# Designing a minibinder against a flavin reductase like protein

The surface we set out to cover was a patch where a short helix, its flanking loops and neighbouring strands meet. It belongs to a flavin reductase like domain-containing protein from Phyllobacteriaceae, and our binder was a helical protein of 71 residues.

Target sequence: MSLSSIDRAAPKISAEHFKEAMSRVSYTVSVVSTYSEDRFYGKTINTLAPVSAEDSSILISLYRKSDITQMIMQSGEFCVSVLGEAQKGIAEDFAKSTELANPFDRWKWGRMESGAPYLEGAVACFDCTLVNAIQHASHMILIGHIKAIVDGDIRPLLHHRRAYRPCADTIIQ

Starting binder: MTREEVFEESRSVSENVTDPREIIRDLFFLLYMAEDEDKREIFRAILERHGGQSEELREQIINAYRNLTGN

The predicted pose of the binder on its target:
């Protein structure tokens, strides 16, 4: 008997309740990207988190069956470009990446040494080697070691209550 | 990739790849692509062939299997 069998017996939070509750959390917005099979792939995410400063590591979470996940698993590399408050259009384009012919053409991208595209003018871009991958339910948690950073100097784009929002300048005292 | 292609690539990693970082990268992809019932066989073959290279690589192969199967 697996632990997943025992978990199925517990009370369930509906997907709708889960999504509503998560909508109240504020997230930075990023585009994860990779280069594989002579093409760029990218997807808007809100799942960037730091892991360890000692190891220079971050994580992201992606739907297991998405094209971006498969291409990262194949290439072993990914870049995360953290979007600034004026870059909402980029977030929207890459949330629908499978519907647009080539969203990379609409914006200015540099190339990391790995070949992965990074967004010019972003808050920061992290060039990562995939060092661990964990499958959990429908998702993959990907841990990357940062091998290069492109620094920026702008305030981040936030997502909260299903809307894109700027980061306020006011400091809570 | 077809099931058969995954096993062909698994055999190639066992026979032709020696660099530990490439072995782990390729193992992540193989386990990601493989059907659930095939993952154990792929893991065992790669562990048997490459797990003796170093304790670090052996541990990484075991961890990849655990992480990609939820065990």
């Amino acid at each position: 008997m697996s632990l997943s069998s025992i978990d199925r017996a517990a009370p369930k939070i509906s997907a709708e309740h889960f999504k509503e509750a998560m909508s109240r959390v504020s997230y930075t917005v990023s585009v994860v990207s990779t280069y594989s099979e002579d093409r760029f792939y990218g997807k808007t995410i809100n799942t960037l988190a730091p892991v360890s400063a000692e190891d220079s590591s971050i994580l992201i979470s992606l739907y297991r069956k998405s094209d971006i996940t498969q291409m990262i698993m194949q290439s072993g590399e990914f870049c995360v470009s953290v979007l600034g408050e004026a870059q909402k259009g980029i977030a929207e384009d890459f949330a629908k990446s499978t519907e647009l012919a080539n969203p990379f053409d609409r914006w200015k991208w540099g190339r990391m040494e790995s070949g992965a595209p990074y967004l010019e003018g972003a808050v920061a871009c992290f060039d990562c080697t995939l060092v661990n991958a964990i499958q959990h339910a429908s998702h993959m948690i990907l841990i990357g070691h940062i091998k290069a950073i492109v620094d920026g100097d702008i305030r981040p784009l936030l997502h909260h209550r299903r809307a894109y929002r700027p980061c306020a300048d006011t400091i809570i005292q | 990739m077809t099931r058969e292609e995954v096993f062909e690539e698994s055999r190639s990693v066992s026979e032709n790849v020696t660099d530990p970082r490439e072995i782990i990268r390729d193992l992540f992809f193989l386990l990601y692509m493989a059907e659930d019932e095939d993952k154990r066989e792929i893991f065992r073959a790669i562990l048997e062939r490459h797990g003796g290279q170093s304790e670090e690589l052996r541990e990484q192969i075991i961890n990849a299997y655990r992480n990609l199967t939820g065990n």

All structures and outcomes here were computed, not measured, with each effect judged by comparing predicted interfaces. Every candidate was built from, and compared with, the parent sequence, meaning the best design up to that point.

At the start, the binder's second helix laid Arg25, Phe28, Phe29, Tyr32 and Met33 against the target. Asn67 and Leu68 reached the target's strands from the fourth helix, and Lys39 sat nearby on the third.

## 1. F28V and L68K

Were the binder to take on F28V and L68K, the prediction was a large loss of binding. Phe28 had rested on target Val131, Asn132 and Ala133, and Leu68 on target Ala133 and Met140. The candidate could not be placed reliably, so its contacts were unknown. Shrinking one hydrophobic side chain and putting a charge on the other plausibly undermined that packing.

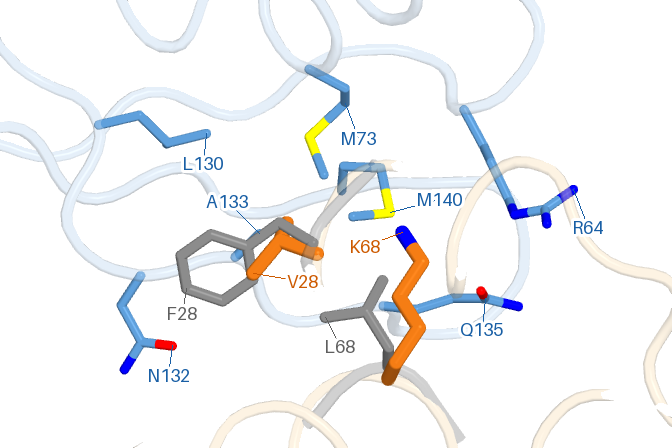
F28V and L68K, overlaid on the parent's pose near target Asn132, Ala133 and Met140, with old side chains gray, new ones orange and target residues blue. Here and below, any dashes link polar atoms that lie close in one sampled model; only those that persist from model to model count as bonds in the text.

## 2. Y32S and N67S

For the Y32S and N67S candidate, the modelled interface bound far worse. Tyr32 had hydrogen-bonded to target Arg64 and lain against it and target Thr69, Gln70 and Met73. Asn67 had touched target Ile134 and hydrogen-bonded to target Asn132 and, backbone to backbone, Gln135. No dependable pose emerged. Serine was probably too small at one or both sites.

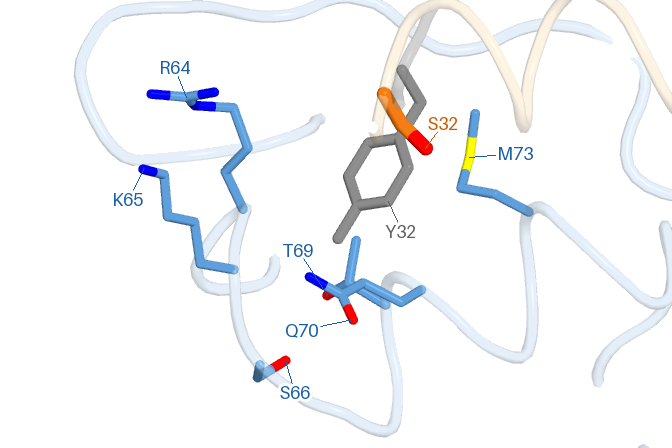
Y32S beside target Arg64, Thr69, Gln70 and Met73.

## 3. K39N and L68I

With K39N and L68I, predicted binding weakened sharply, and the model settled on no clear pose. Lys39 had been close to target Arg64, so removing its positive charge might have relieved repulsion. Isoleucine, though, branches nearer the backbone than leucine and may have fitted poorly against target Ala133 and Met140. We could not separate the two effects.

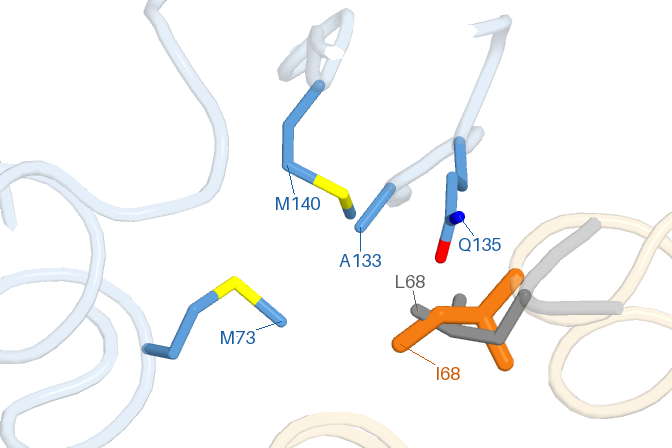
L68I beside target Met73, Ala133 and Met140.

## 4. D19E and F28Y

For D19E and F28Y, the computation gave tighter binding. Loop position 19 made no lasting target contact before or after. Tyr28 kept the ring's contact with target Asn132 and Ala133, exchanged target Val131 for Met73, and hydrogen-bonded to Asn132, while binder Asn67 lost its own bond to that residue. Tyrosine's hydroxyl may have suited this partly polar spot, although neither substitution was tested alone. This candidate became the parent sequence.

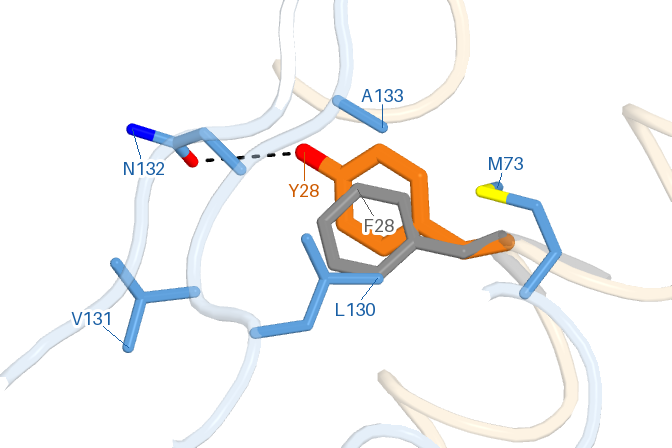
F28Y among target Met73, Val131, Asn132 and Ala133.

## 5. Y28R and Y32F

Next to the parent sequence, the Y28R and Y32F candidate was predicted to bind better. Arg28 left tyrosine's partners to lie on target Leu130 and hydrogen-bond to its backbone, and binder Asn67 regained its bond to target Asn132. Phe32 gave up the hydroxyl's bond to the backbone of target Arg64, but kept its own backbone bond and its packing, which now extended to target Met140.

Arginine offers a long stem with a hydrogen-bonding tip, and a plain ring suits methionine neighbours, so either could have helped. Both were carried forward in the new parent sequence.

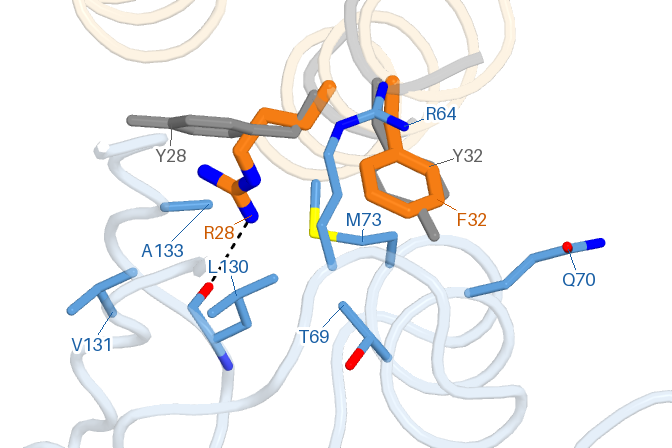
Y28R and Y32F with target Arg64, Thr69, Gln70, Met73 and Leu130.

## 6. D26N and F29Y

Once D26N and F29Y were in the sequence, predicted affinity was essentially unchanged. Position 26 stayed clear of the target, and Tyr29 sat on target Met73 and Gln74 as phenylalanine had. Binder Arg25 gained a hydrogen bond to the backbone of target Gln74, while Arg28 stopped packing against target Leu130. The added hydroxyl seemed tolerated, but we kept the parent sequence.

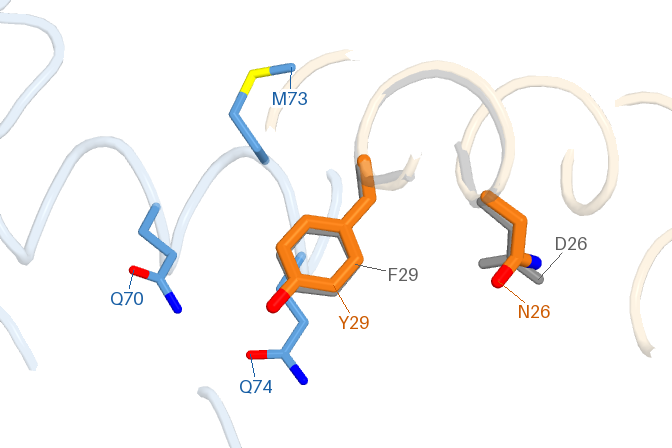
D26N and F29Y, with target Gln70, Met73 and Gln74.

## 7. R28H and F29L

Giving the binder R28H and F29L brought a large predicted loss of binding. His28 lay against target Asn132, abandoning arginine's hold on target Leu130. Leu29 still met target Met73 and Gln74. Histidine's shorter reach could have mattered, as could trading a broad, flat ring for leucine.

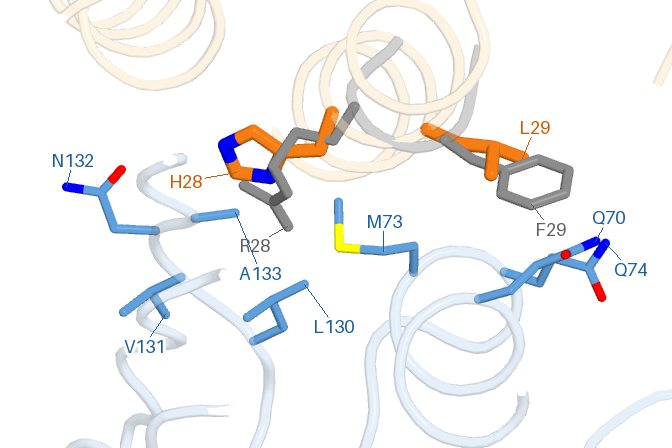
R28H and F29L near target Met73, Gln74, Leu130 and Asn132.

## 8. R21H and R25L

The interface of the R21H and R25L candidate was computed to bind far worse, and its position on the target was uncertain. Arg21 had made no steady contact, whereas Arg25 had leaned on target Gly76. Glycine leaves the backbone exposed, which may suit a long, polar side chain better than leucine. An indirect effect of His21 remained possible.

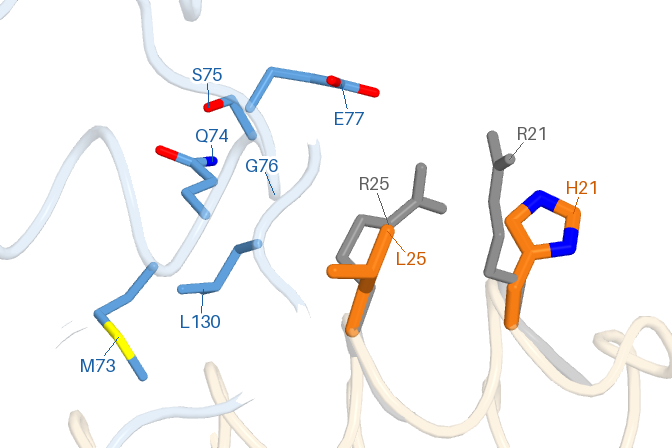
R21H and R25L, overlaid on the parent's pose near target Gln74, Ser75 and Gly76.

## 9. R21S and R28W

For R21S with R28W, the prediction was greatly weakened binding. Position 21 remained out of contact. Trp28 spread over target Met73, Leu130, Val131 and Asn132 but lacked arginine's hydrogen bond to the Leu130 backbone. Broader contact thus did not guarantee a better design. The bulky ring may have fitted awkwardly, or losing Arg21 may have mattered, but the contacts did not settle it.

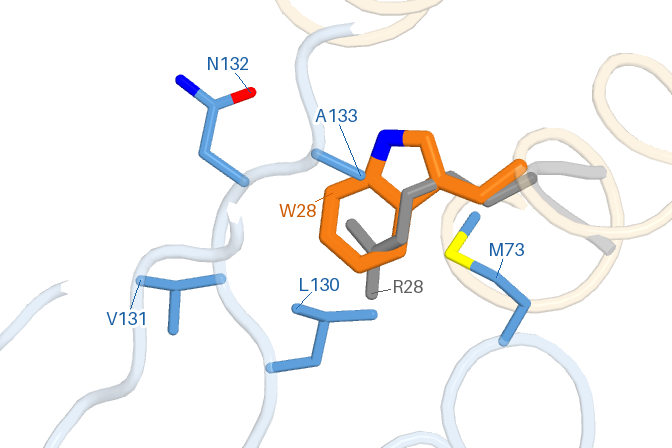
R28W against target Met73, Leu130, Val131 and Asn132.

## 10. F29L and M33Q

Computed for F29L and M33Q was much weaker binding. Leu29 kept target Met73 and Gln74 as partners, but where Met33 had rested on target Gln70, glutamine only grazed Gln70 and Gln74. Binder Arg28 gained a bond to the backbone of target Val131 and lost its packing on Leu130. Cover over the target's helix had probably thinned. Leu29 was shared with candidate 7, which made it a suspect without isolating it.

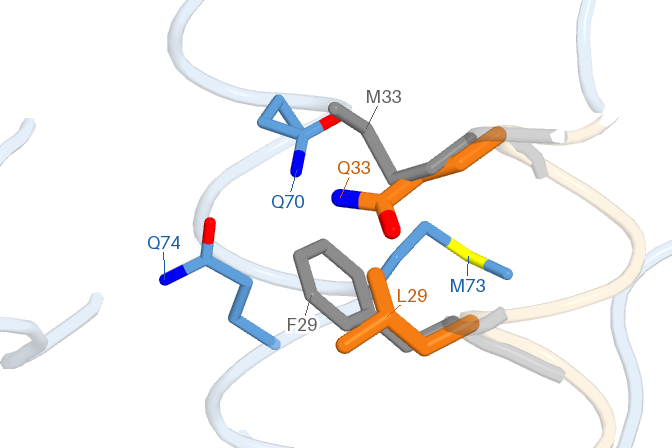
F29L and M33Q facing target Gln70, Met73 and Gln74.

## 11. R28K and K39P

Beside the parent sequence, the R28K and K39P candidate was expected to bind far worse, and it found no trustworthy pose. Lysine kept the charge at position 28 but lacked the reach and broad tip that arginine had brought to target Leu130. Proline removed the like charge near target Arg64, yet it can distort a helix. Either substitution could have been responsible.

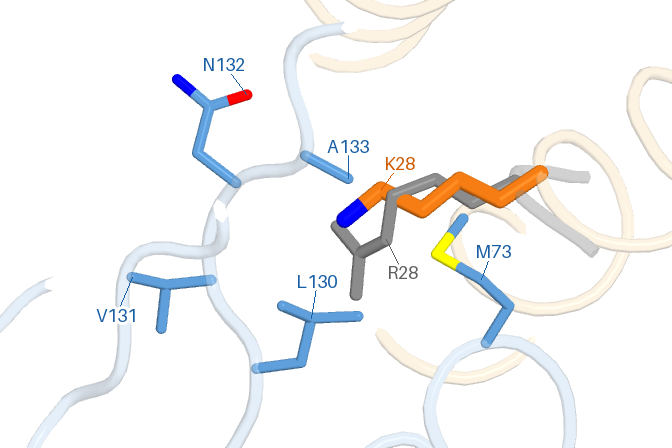
R28K, overlaid on the parent's pose near target Leu130, Val131 and Asn132.

## 12. R25N and F29G

With R25N and F29G in place, predicted affinity was far lower. Arg25 had rested on target Gly76, but asparagine merely brushed target Met73, Ser75 and Gly76. Glycine at 29 lost target Gln74 and scarcely reached Met73. Both substitutions took material out of the interface, and glycine may also have loosened the binder's helix.

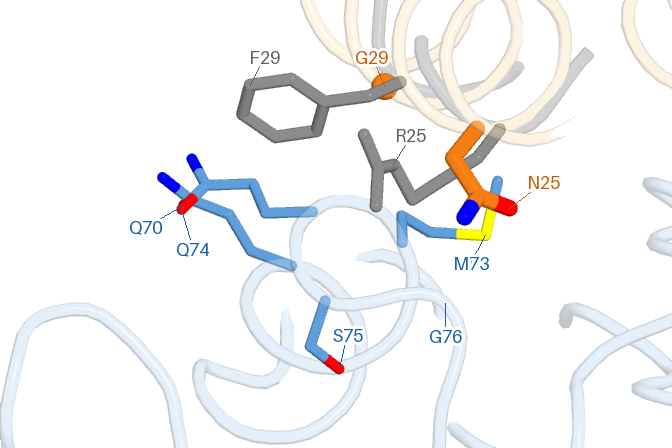
R25N and F29G opposite target Met73, Gln74, Ser75 and Gly76.

## 13. R25S and M33D

Had the binder adopted R25S and M33D, the expected result was a severe loss of binding. The model could not place this candidate with confidence. Serine was probably too short to replace arginine on target Gly76, and aspartate put a short, charged group where methionine had covered target Gln70.

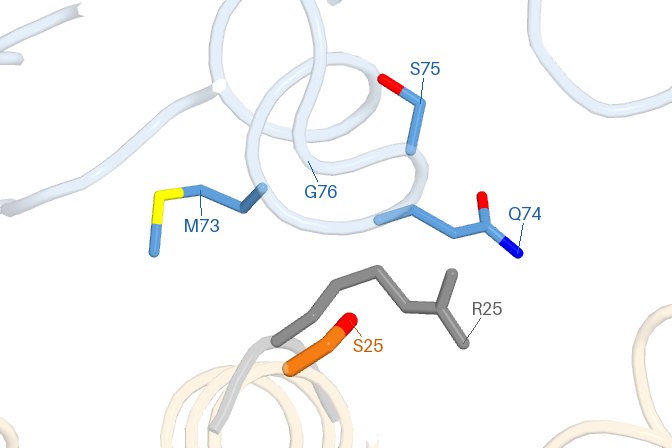
R25S, overlaid on the parent's pose near target Gln74, Ser75 and Gly76.

## 14. R28M and F29Y

For the R28M and F29Y candidate, the modelled interface bound about as well as before. Tyr29 again sat on target Met73 and Gln74. Met28 lost the hydrogen bond to target Leu130 but lay along Leu130, Val131 and Asn132. Since Tyr29 had also looked neutral in candidate 6, we inferred that neither the charge nor the hydrogen bond at 28 was essential if flexible packing made up for them. The parent sequence stayed.

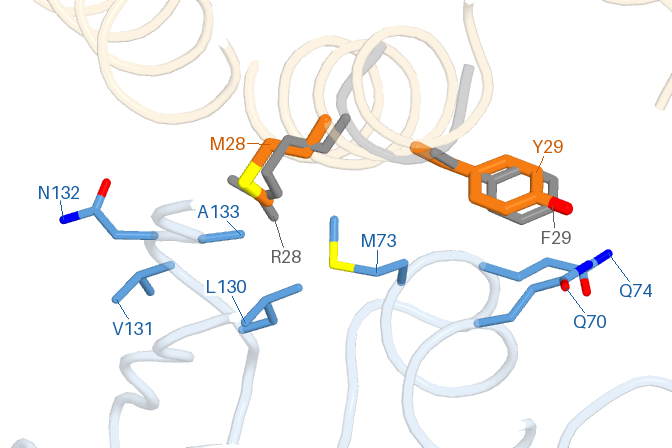
R28M and F29Y with target Met73, Gln74, Leu130, Val131 and Asn132.

## 15. R28N and F32L

Under R28N and F32L, predicted binding fell steeply. Asn28 lost target Leu130 and hardly reached Met73. Leu32 still met target Arg64, Gln70 and Met73, but lost Thr69, Met140 and the backbone bond to Arg64. Binder Lys39 no longer sat near target Arg64, yet any relief was evidently outweighed. Both new side chains seemed too small for their sites.

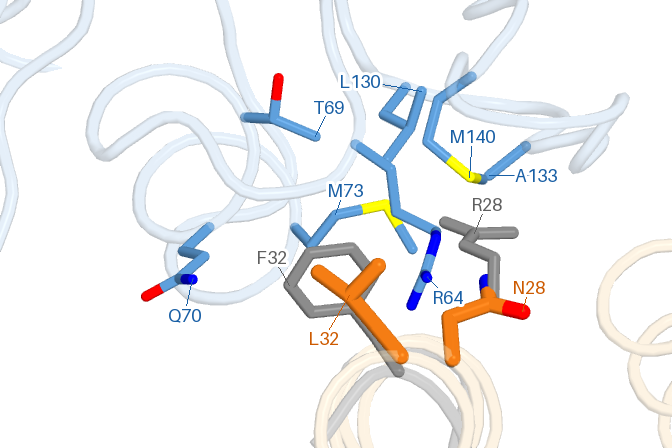
R28N and F32L near target Arg64, Thr69, Met73, Leu130 and Met140.

## 16. F32Y and Q53M

The computation for F32Y and Q53M gave weaker binding. Position 53, in the third helix, had no steady target contact in either form. Tyr32 packed on target Arg64, Thr69, Gln70 and Met73 and bonded to the Arg64 backbone, but lost target Met140 and its own backbone bond to Arg64. Together with candidate 5, this suggested a preference for phenylalanine, though Met53 could have contributed indirectly.

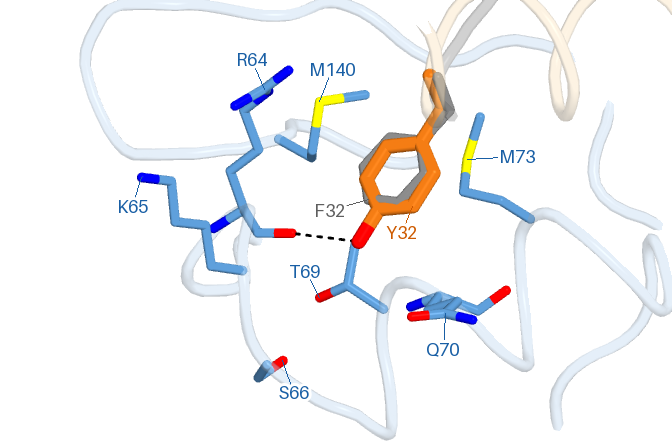
F32Y among target Arg64, Thr69, Gln70, Met73 and Met140.

## What this target wants from a binder

The best design overall was candidate 5, which differed from the start by D19E, F28R and Y32F. It had a confidently modelled interface and was predicted to bind far better than the starting binder.

Final binder: MTREEVFEESRSVSENVTEPREIIRDLRFLLFMAEDEDKREIFRAILERHGGQSEELREQIINAYRNLTGN

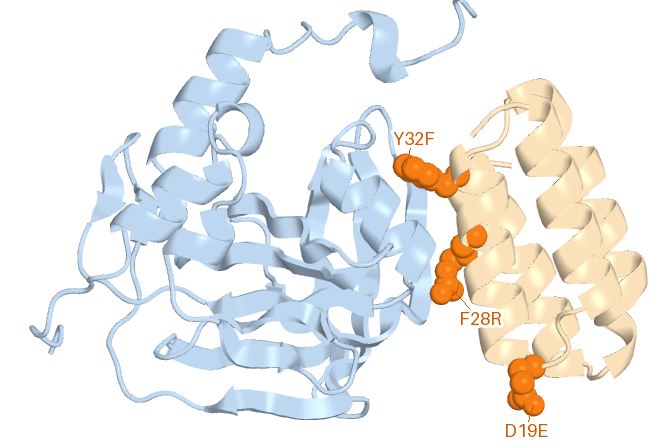
The final complex, with the target pale blue, the binder pale orange and the side chains changed by D19E, F28R and Y32F as orange spheres.

Substitutions always came in pairs, so preferences at single positions remained inferences. The predictions favored an interface carried by the binder's second helix. It had aromatic rings at 32, preferably phenylalanine, reaching target Arg64, Thr69, Gln70, Met73 and Met140, and at 29, phenylalanine or tyrosine, over target Met73 and Gln74. Position 28 did best with arginine or methionine lying along target Leu130.

Around these, the predictions favored keeping Arg25 on target Gly76, Met33 on target Gln70, Asn67 bonded to target Asn132 and Gln135, and Leu68 against target Met73 and Ala133. Removing the charge at binder Lys39 showed no benefit in the pairs tried, and Glu19 had no visible role at the interface.

The predictions argued against shortening these contact residues, replacing either ring with leucine, or making position 33 or 68 polar. At position 28, they gave no support to tryptophan's extra bulk or to lysine as a stand-in for arginine.